# A nanobody interface on ribonuclease VapC

The starting design is a 117-residue nanobody that rests its CDR2, CDR3 and neighbouring framework against ribonuclease VapC from Haemophilus influenzae. All structures and binding effects described here are inferred by computation, not observed. Numbering is sequential along each chain and follows no antibody scheme.

Target sequence: MLKYMLDTNIVIYVIKRRPLEILSRFNQNAGKMCVSSITVAELYYGAEKSEYPERNIAVIEDFLSRLTILDYQPKHAAHFGNIKAELSKQGKLIGENDIHIAAHARSEGLILVSNNLREFERVIALRTENWV

Starting nanobody: QVQLVESGGGLVQPGGSLRLSCAASRSLSDFIAVGWYRQAPGKERESVASHFDDGSTYYADSVKGRFTISRDNAKNTVYLQMNSLKPEDTAVYYCTTLDLVTIKTSWGQGTQVTVSS

The two are predicted to dock like this:
Amino acid sequence: MLKYMLDTNIVIYVIKRRPLEILSRFNQNAGKMCVSSITVAELYYGAEKSEYPERNIAVIEDFLSRLTILDYQPKHAAHFGNIKAELSKQGKLIGENDIHIAAHARSEGLILVSNNLREFERVIALRTENWV
Amino acid sequence: QVQLVESGGGLVQPGGSLRLSCAASRSLSDFIAVGWYRQAPGKERESVASHFDDGSTYYADSVKGRFTISRDNAKNTVYLQMNSLKPEDTAVYYCTTLDLVTIKTSWGQGTQVTVSS
């Protein structure tokens, strides 16, 4: 049963730095972790604009093969509308894709794992953990 | 629409306790989550604690072990028991809900908590 959604930043951090603490968490939570298809899109963009796109795509695909990828659907978009409107009323938005990912996690009842929780602290009813 | 009325705020010394209450105008079963947010002067609003429709709870790291969220469904009321209060807990505390069907958020008007010597 899925429990955790990883945000884009934590995925990039793990791919590049391979920190022992997070890798230990991955082992403990095998089969319980997912990413949004929005994160997948961001990873492909990063690879395509890099100096070695083919190599970096292969790295990303190998990493993703161990995770569940959740499709972004209209029910998640309903949460996006609410989150973006609420953040806009407070006068400070976060990155557009971060709002989509927060909406995805909240709609699915998942814990959003990020190494930078400050961006998500204003999102109502979002469970978060920092694994760094 | 839902009306949320907070109470129980006040002035307390460091190490003290307060219990906040939030009375909702509708059944708490109408919500994915009910919870508490706070905003200190000059800072952004931040999550404090939430109680979800699956019975689970969430606490911000800064309050874990000190604060407890609970609910009384018969009274449509959510509580925040705040123990071992610190000056850093000084803020306006807002009751919040996320509607199960409409996916709309609601906020109370807030109650002031001040932790000072």
């Amino acid at each position: 049963m899925l429990k955790y959604m990883l945000d884009t930043n934590i995925v990039i951090y793990v791919i590049k730095r391979r920190p022992l603490e997070i890798l230990s968490r991955f082992n403990q939570n095998a089969g319980k972790m997912c990413v949004s298809s929005i994160t997948v899109a961001e990873l492909y963009y990063g690879a395509e604009k890099s100096e070695y796109p083919e190599r970096n795509i292969a790295v990303i695909e190998d990493f993703l093969s161990r995770l569940t990828i959740l499709d972004y659907q209209p029910k998640h978009a309903a949460h996006f509308g609410n989150i973006k409107a609420e953040l806009s009323k407070q006068g400070k938005l976060i990155g557009e894709n971060d709002i989509h990912i927060a909406a995805h996690a909240r709609s699915e009842g998942l814990i959003l794992v990020s190494n930078n929780l400050r961006e998500f602290e204003r999102v109502i009813a979002l469970r978060t953990e920092n694994w760094v | 629409q839902v009306q949320l009325v907070e109470s129980g705020g006040g002035l307390v010394q460091p190490g003290g306790s307060l219990r906040l209450s939030c009375a909702a105008s509708r059944s708490l079963s109408d919500f994915i989550a009910v919870g508490w947010y706070r905003q200190a002067p000059g800072k952004e609003r931040e999550s404090v604690a939430s109680h979800f429709d699956d019975g689970s709870t969430y606490y911000a790291d800064s309050v874990k072990g000190r604060f407890t969220i609970s609910r009384d469904n018969a009274k449509n009321t959510v509580y925040l028991q705040m123990n071992s209060l610190k000056p850093e807990d000084t803020a306006v505390y807002y009751c919040t809900t996320l509607d199960l069907v409409t996916i709309k958020t609601s906020w109370g008007q807030g109650t002031q908590v001040t932790v000072s010597s």

CDR2 covers the target's loop from Ala125 to Thr128, while CDR3 reaches the helical surface bearing Ala78, His79, Asn82, Glu86 and Arg106. In the nanobody framework, Tyr37 hydrogen-bonds to the backbone of target residues Val123 to Ala125, Trp107 bonds to Glu86, and Glu44 pairs with Arg122.

Each round is compared with the baseline, the best design so far. Swaps are always in the nanobody, and the partners named for its residues belong to the target.

## The helical surface and the adjoining loop

Round 1 combines F52I in CDR2 with T96I and I103E in CDR3. Phe52 lies against Ala125 and Arg127, Thr96 against Ile124, and Ile103 against Ala78 and His79, with a backbone hydrogen bond to Asn82. The set is predicted to destabilize the complex greatly. No reliable placement emerges, although lost aromatic surface and a charge at a packing position are plausible costs.

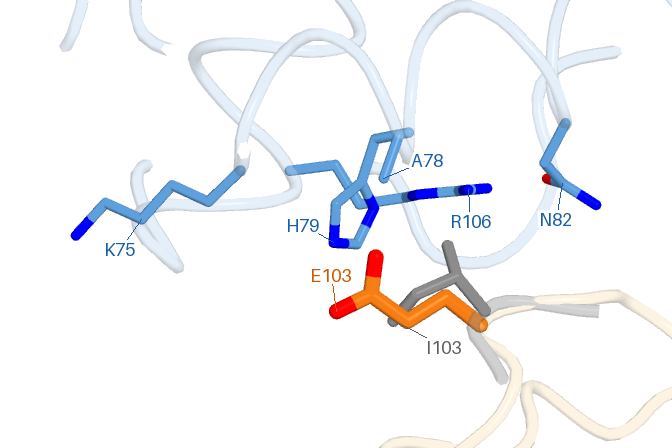
I103E overlaid on the baseline pose near Ala78, His79 and Asn82, with the old side chain gray, the new one orange and target residues blue. Dashes in these pictures mark polar contacts in a single prediction; the discussion ignores those that don't recur across predictions.

Round 2 introduces S56N, Y58N and T105E. In CDR2, Ser56 hydrogen-bonds to Arg127, and Tyr58 covers Arg127 and Thr128, bonding to the latter. CDR3's Thr105 bonds to Asn82 and Glu86 and rests on Glu86 and Ile124. Predicted affinity falls steeply. The pose is uncertain, but a glutamate beside Glu86 could be repelled.

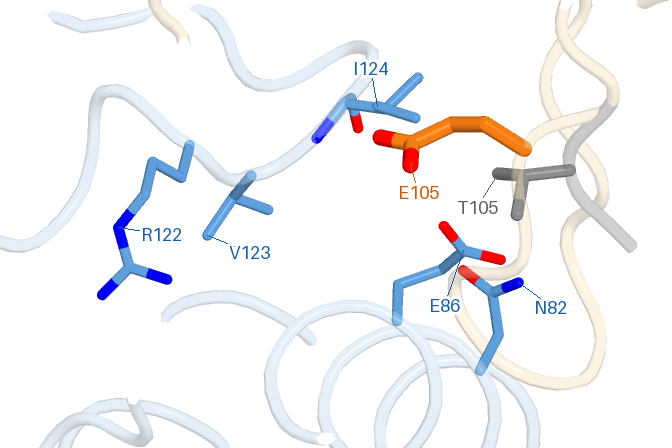
T105E overlaid on the baseline pose beside Asn82, Glu86 and Ile124.

Round 3 makes I32M, Y58L and I103S. Ile32 in CDR1 only grazes His79, Tyr58 holds Arg127 and Thr128, and Ile103 sits on Ala78 and His79. The variant is a poorer predicted binder. Met32 merely brushes Arg127 and Leu58 brushes Leu126, while Ser103 keeps the packing without the backbone bond to Asn82. Ser56 also releases Arg127, so a thinner hydrogen-bond network may be responsible.

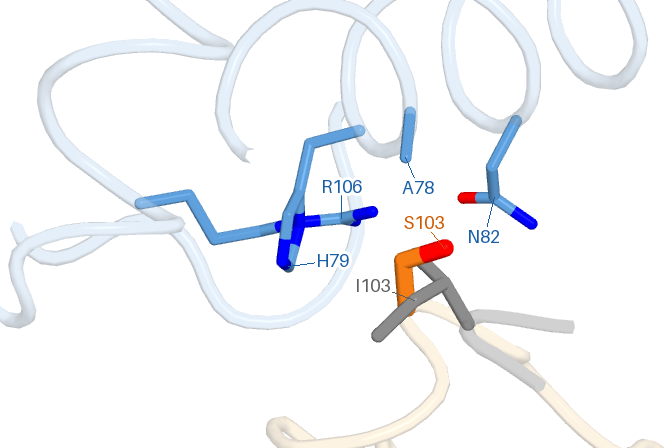
I103S with target residues Ala78, His79 and Asn82.

In round 4, S50F, I103L and T105Q replace a CDR2 serine that skims Ala125, the isoleucine on Ala78 and His79, and the threonine bonded to Asn82 and Glu86. The calculation strongly disfavors the result. Phe50 settles on Ala125 and Leu103 adds packing on Asn82, but Gln105 makes neither of the threonine's hydrogen bonds. Tyr37 loses two backbone partners and Trp107 loses Glu86, suggesting that the added bulk displaces polar anchors.

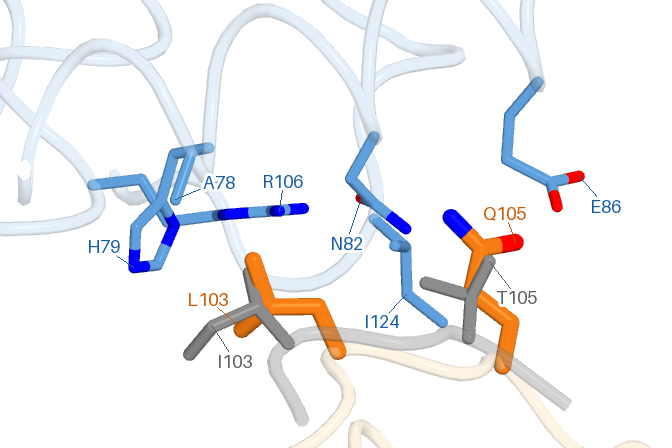
I103L and T105Q with Ala78, His79, Asn82, Glu86 and Ile124.

Round 5 brings F52E, S56Y and L98Y. Phe52 and Ser56 both meet Arg127, and CDR3's Leu98 lies against Arg106 and Ala125. This design is far inferior by the score and cannot be placed with confidence. A glutamate might pair with Arg127 but would offer Ala125 little nonpolar surface, and two tyrosines may crowd the site.

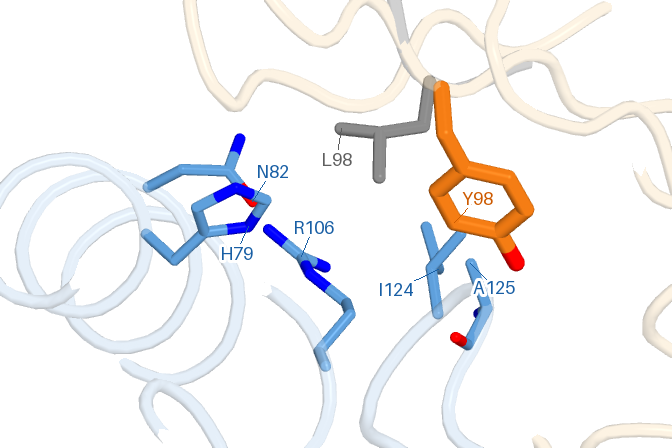
L98Y overlaid on the baseline pose near Arg106, Ile124 and Ala125.

Round 6 tests I32V, F52I and T96Y, changing the light touch on His79, the ring over Ala125 and Arg127, and the threonine on Ile124. Predicted affinity drops sharply, and the binding mode is unresolved. F52I is shared with round 1, but both rounds also alter position 96, so neither site can be singled out.

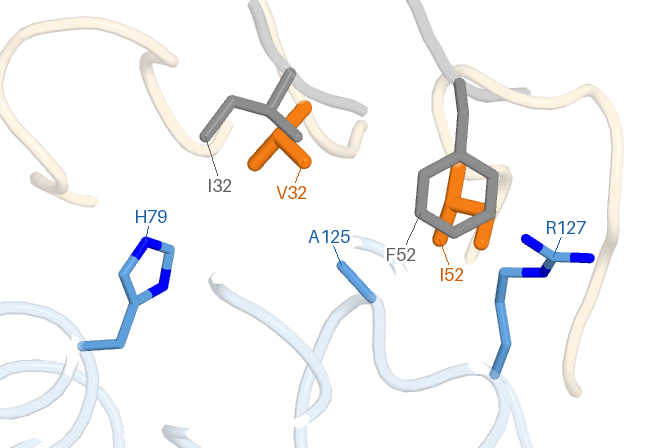
F52I and I32V with His79, Ala125 and Arg127.

Round 7 applies I32V, I103L and T105N to the residues facing His79, Ala78, Asn82 and Glu86. It yields a much poorer predicted binder with no dependable pose. Although the swaps are chemically modest, the two in CDR3 remove branching next to the backbone, which may help shape the loop.

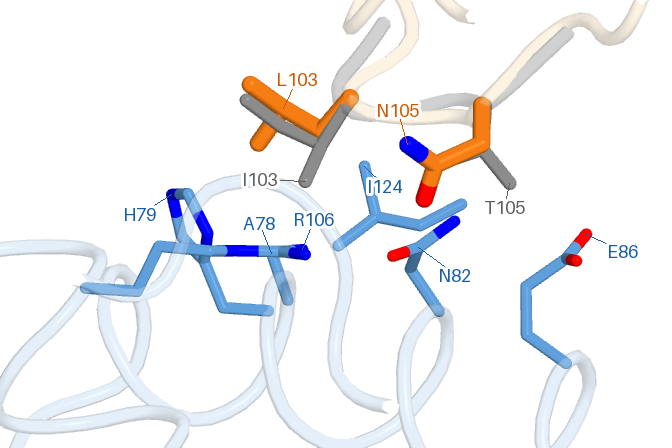
I103L and T105N overlaid on the baseline pose near His79, Asn82 and Glu86.

Round 8 combines F52Q, L98R and T105H. The original residues flank Ala125 and, at position 105, bond to Asn82 and Glu86. The calculation heavily disfavors the combination and gives no trustworthy arrangement. Arg98 would bring positive charge toward the target's Arg106, and histidine may be too large for the threonine's place.

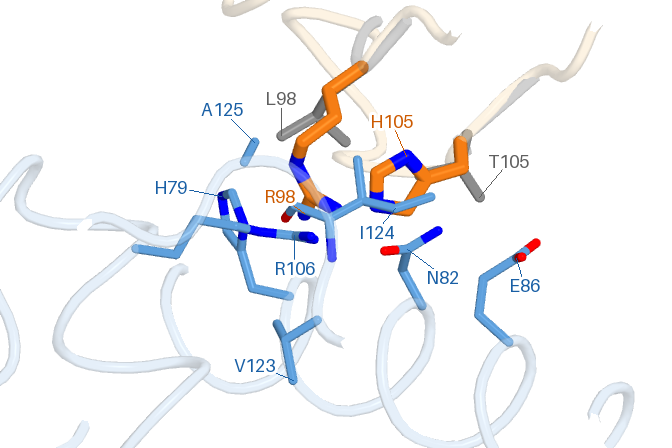
L98R and T105H overlaid on the baseline pose near Asn82, Glu86, Arg106 and Ala125.

## The loop around Arg127 and the Asn82–Glu86 pair

Round 9 stays within CDR2, with F52S, D54E and Y58Q. Both aromatic residues lie on Arg127, and Asp54 forms a salt bridge with it. The swaps are predicted to be strongly destabilizing. Contacts cannot be assigned, but removing both rings may strip too much cover from the target's loop.

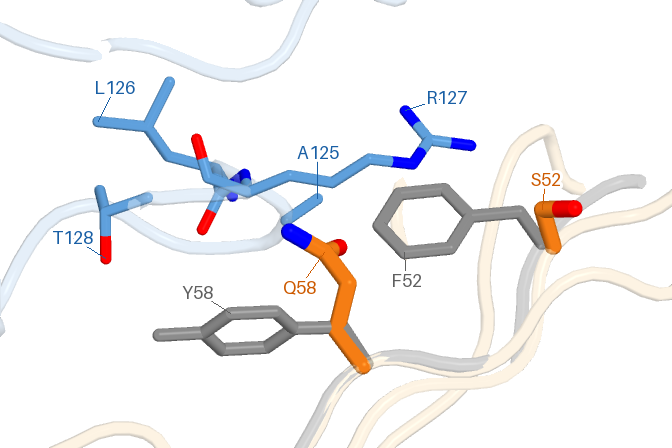
Y58Q and F52S overlaid on the baseline pose along Ala125 to Thr128.

Round 10 makes F52L, Y58L and T105N, replacing the two rings along Ala125 to Thr128 and the hydroxyl serving Asn82 and Glu86. The variant is far inferior by the score. Both leucines contact Ala125 and Arg127, but the Thr128 bond disappears and Asn105 bonds only to Asn82. Tyr37 loses all three backbone hydrogen bonds, for which nonpolar packing apparently cannot compensate.

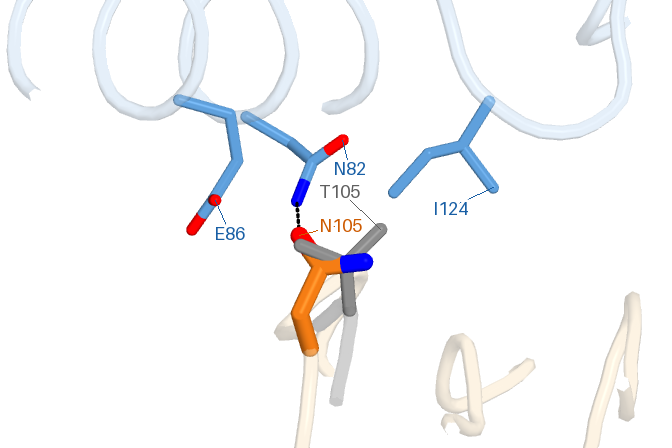
T105N with Asn82, Glu86 and Ile124.

Round 11 introduces F52I, Y58F and T96P, where the baseline touches Ala125, Arg127, Thr128 and Ile124. Predicted affinity falls a long way, and the placement is doubtful. Phe58 lacks a hydroxyl to offer Thr128, and proline could distort the base of CDR3.

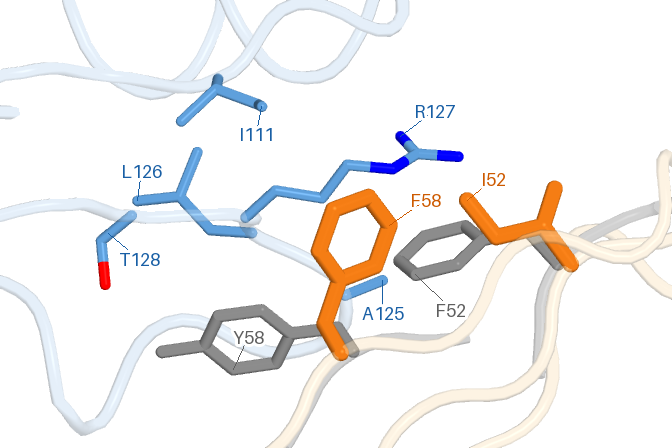
Y58F and F52I overlaid on the baseline pose along Ala125 to Thr128.

Round 12 combines S56N, Y58Q and T105S. The outgoing residues hydrogen-bond to Arg127, to Thr128, and to Asn82 and Glu86, respectively. The calculation favors this design, which becomes the baseline. Asn56 has no lasting partner, but Gln58 bonds to the backbone of Leu126 and Thr128, and Ser105 keeps both of the threonine's hydrogen bonds.

Elsewhere, Asp53 gains a salt bridge with Arg127, Phe52 reaches Leu126 and Ala33 meets Ala125, while Tyr37 loses its Ala125 bond and Glu44 its packing on Arg122. Glutamine's amide can both donate and accept hydrogen bonds, which may suit exposed backbone. Unlike in round 9, it is accompanied here by Phe52 and Asp54.

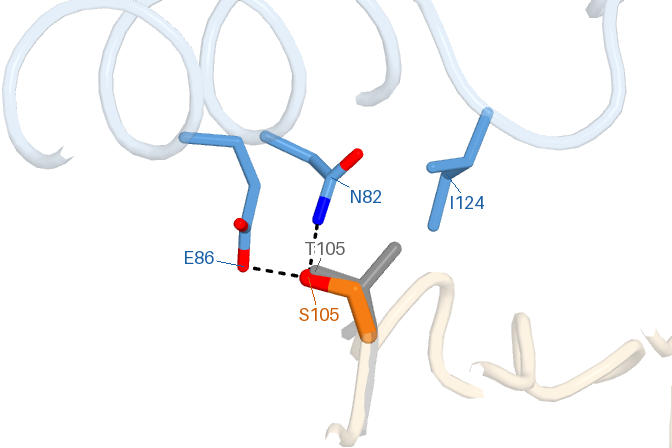
T105S with Asn82, Glu86 and Ile124.

## CDR1, CDR3 and the surface from His79 to Arg127

Round 13 applies A33V, I103Q and K104R. Ala33 in CDR1 rests on Ala125, Ile103 lies on His79 and Asn82 with a backbone bond to the latter, and Lys104 only skims Asn82. The result is a far poorer predicted binder. With no settled pose, the contacts offer no explanation.

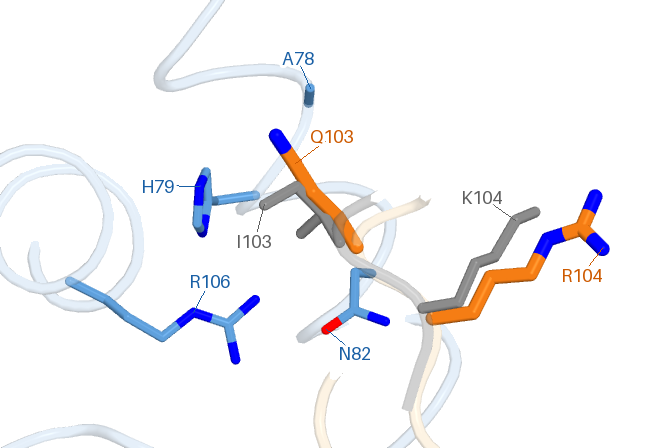
I103Q and K104R with Ala78, His79 and Asn82.

Round 14 makes F31H and I32T in CDR1 and restores serine with N56S. Neither Phe31 nor Asn56 holds the target steadily, and Ile32 just grazes His79. Predicted affinity rises, and all three swaps enter the baseline. His31 and Thr32 have no persistent partners, and Ser56 only brushes Arg127. Glu44 gains packing on Lys92 and Ile103 on Ala78, but Gln58 loses its Leu126 bond, Ile103 its Asn82 bond and Ser105 its packing on Glu86. These contacts do not explain the gain, which might reflect a change in CDR1's shape.

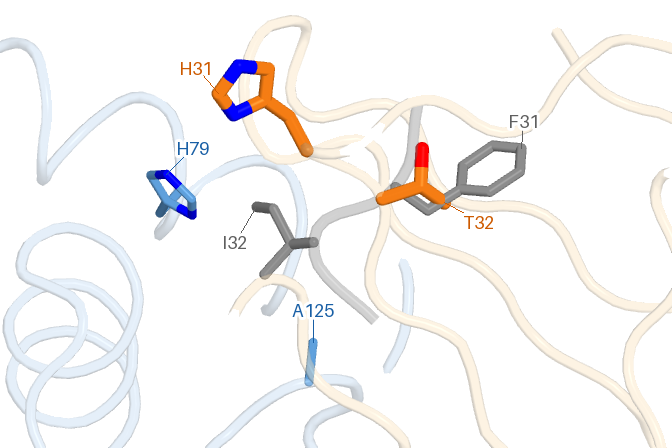
I32T and F31H with His79 and Ala125.

Round 15 tests F52Y, T96D and S105T. Phe52 spans Ala125 to Arg127, Thr96 lightly touches Ile124, and Ser105 bonds to Asn82 and Glu86. The set is predicted to destabilize the complex severely, leaving its geometry uncertain. A charged aspartate beside nonpolar Ile124 is one plausible cause, though the other swaps cannot be excluded.

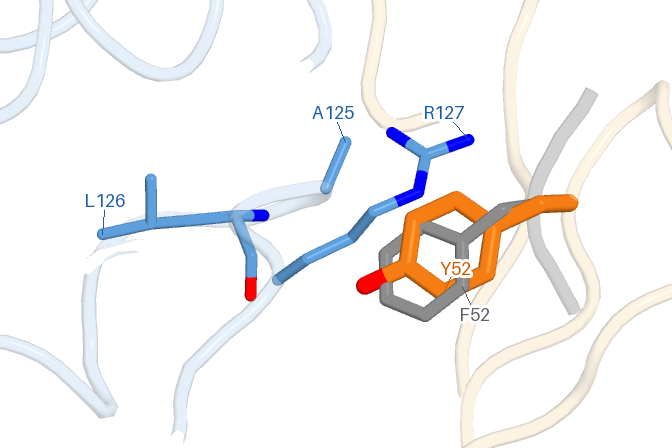
F52Y overlaid on the baseline pose near Ala125, Leu126 and Arg127.

Round 16 applies A33V, I103Q and K104R to the current baseline. Here Ala33 only skims Ala125, Ile103 covers Ala78, His79 and Asn82, and Lys104 has no regular partner. The variant is superior by the score and becomes the baseline. Val33 packs against Ala125, while Gln103 retains the isoleucine's packing, hydrogen-bonds to His79 and restores the backbone bond to Asn82. Arg104 makes no lasting contact.

In addition, Leu100 bonds to His79 through its backbone, Leu98 reaches Ile124, and Gln58 regains Leu126. Glutamine's long, polar-tipped side chain seems suited to this partly polar helix. Yet the same swaps are strongly disfavored in round 13, so their benefit may depend on positions 31, 32 and 56, or partly reflect variability in the calculation.

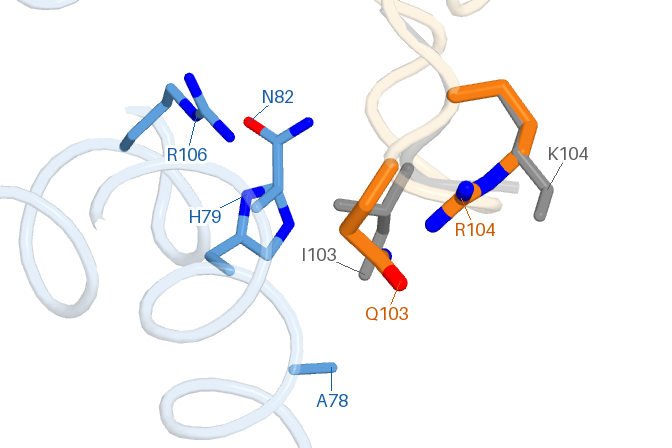
I103Q and K104R with Ala78, His79, Asn82 and Arg106.

Round 17 combines F52M, D54N and S105N, changing the ring across Ala125 to Arg127, one salt bridge to Arg127, and the hydroxyl bonded to Asn82 and Glu86. Predicted affinity falls sharply. No credible pose remains, but neutral asparagine cannot reproduce the salt bridge, and methionine lacks the ring's flat face.

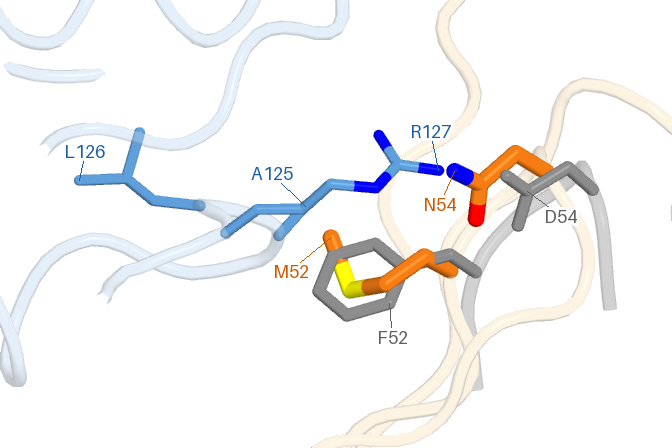
F52M and D54N overlaid on the baseline pose near Ala125, Leu126 and Arg127.

Round 18 introduces D53R, D54Y and L98Q. Both aspartates pair with Arg127, and Leu98 lies against Arg106, Ile124 and Ala125. The calculation strongly disfavors this variant and cannot position it reliably. Removing both negative charges while adding a positive one near Arg127 is a likely liability, as is making position 98 polar.

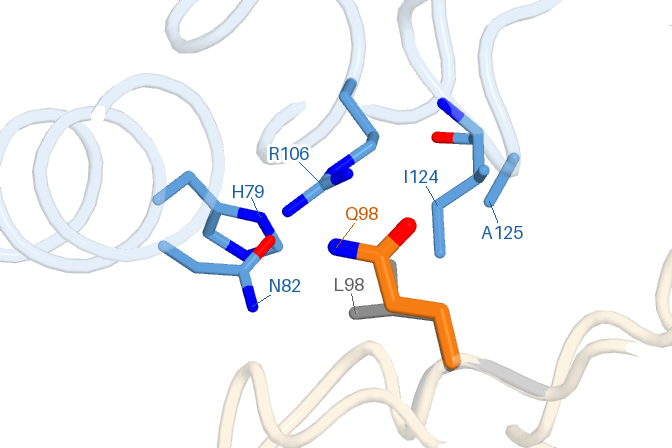
L98Q overlaid on the baseline pose near Arg106, Ile124 and Ala125.

## The interface as a whole

The best design is that of round 16, carrying F31H, I32T, A33V, Y58Q, I103Q, K104R and T105S. It is a far better predicted binder than the start, and its interface is modelled with confidence.

Final nanobody: QVQLVESGGGLVQPGGSLRLSCAASRSLSDHTVVGWYRQAPGKERESVASHFDDGSTQYADSVKGRFTISRDNAKNTVYLQMNSLKPEDTAVYYCTTLDLVTQRSSWGQGTQVTVSS

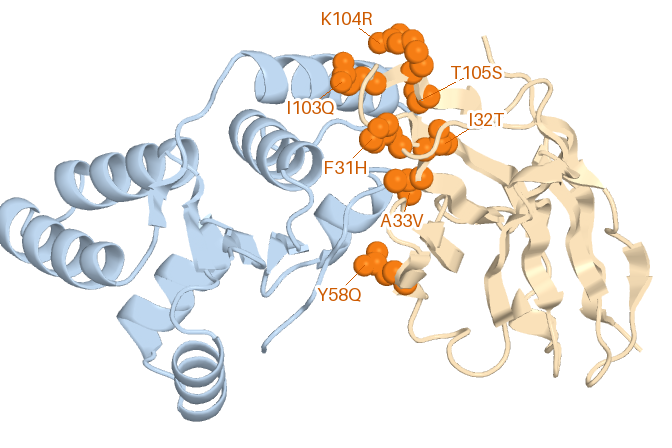
The final complex, with the target pale blue, the nanobody pale orange and side chains differing from the start as orange spheres.

Because every round changes three residues, individual preferences remain inferences. Along the target's loop, the predictions favor nonpolar cover for Ile124 to Leu126 from the nanobody's Val33, Phe52 and Leu98. They also favor Asp53 and Asp54 facing Arg127, and Gln58 bonding to the backbone of Leu126 and Thr128.

On the helix, they favor a small hydroxyl side chain at position 105 for Asn82 and Glu86 and, with the remodelled CDR1, a glutamine at 103 that both packs and bonds to His79. Framework Tyr37 and Trp107 rest on Ile124 and bond to the Glu121 backbone and Glu86, respectively.

The predictions argue against replacing Phe52, Thr96 or Leu98, since every design that does so is disfavored. They likewise discourage removing the acidic partners of Arg127, placing anything larger than threonine at 105, or gaining packing at the expense of hydrogen bonds.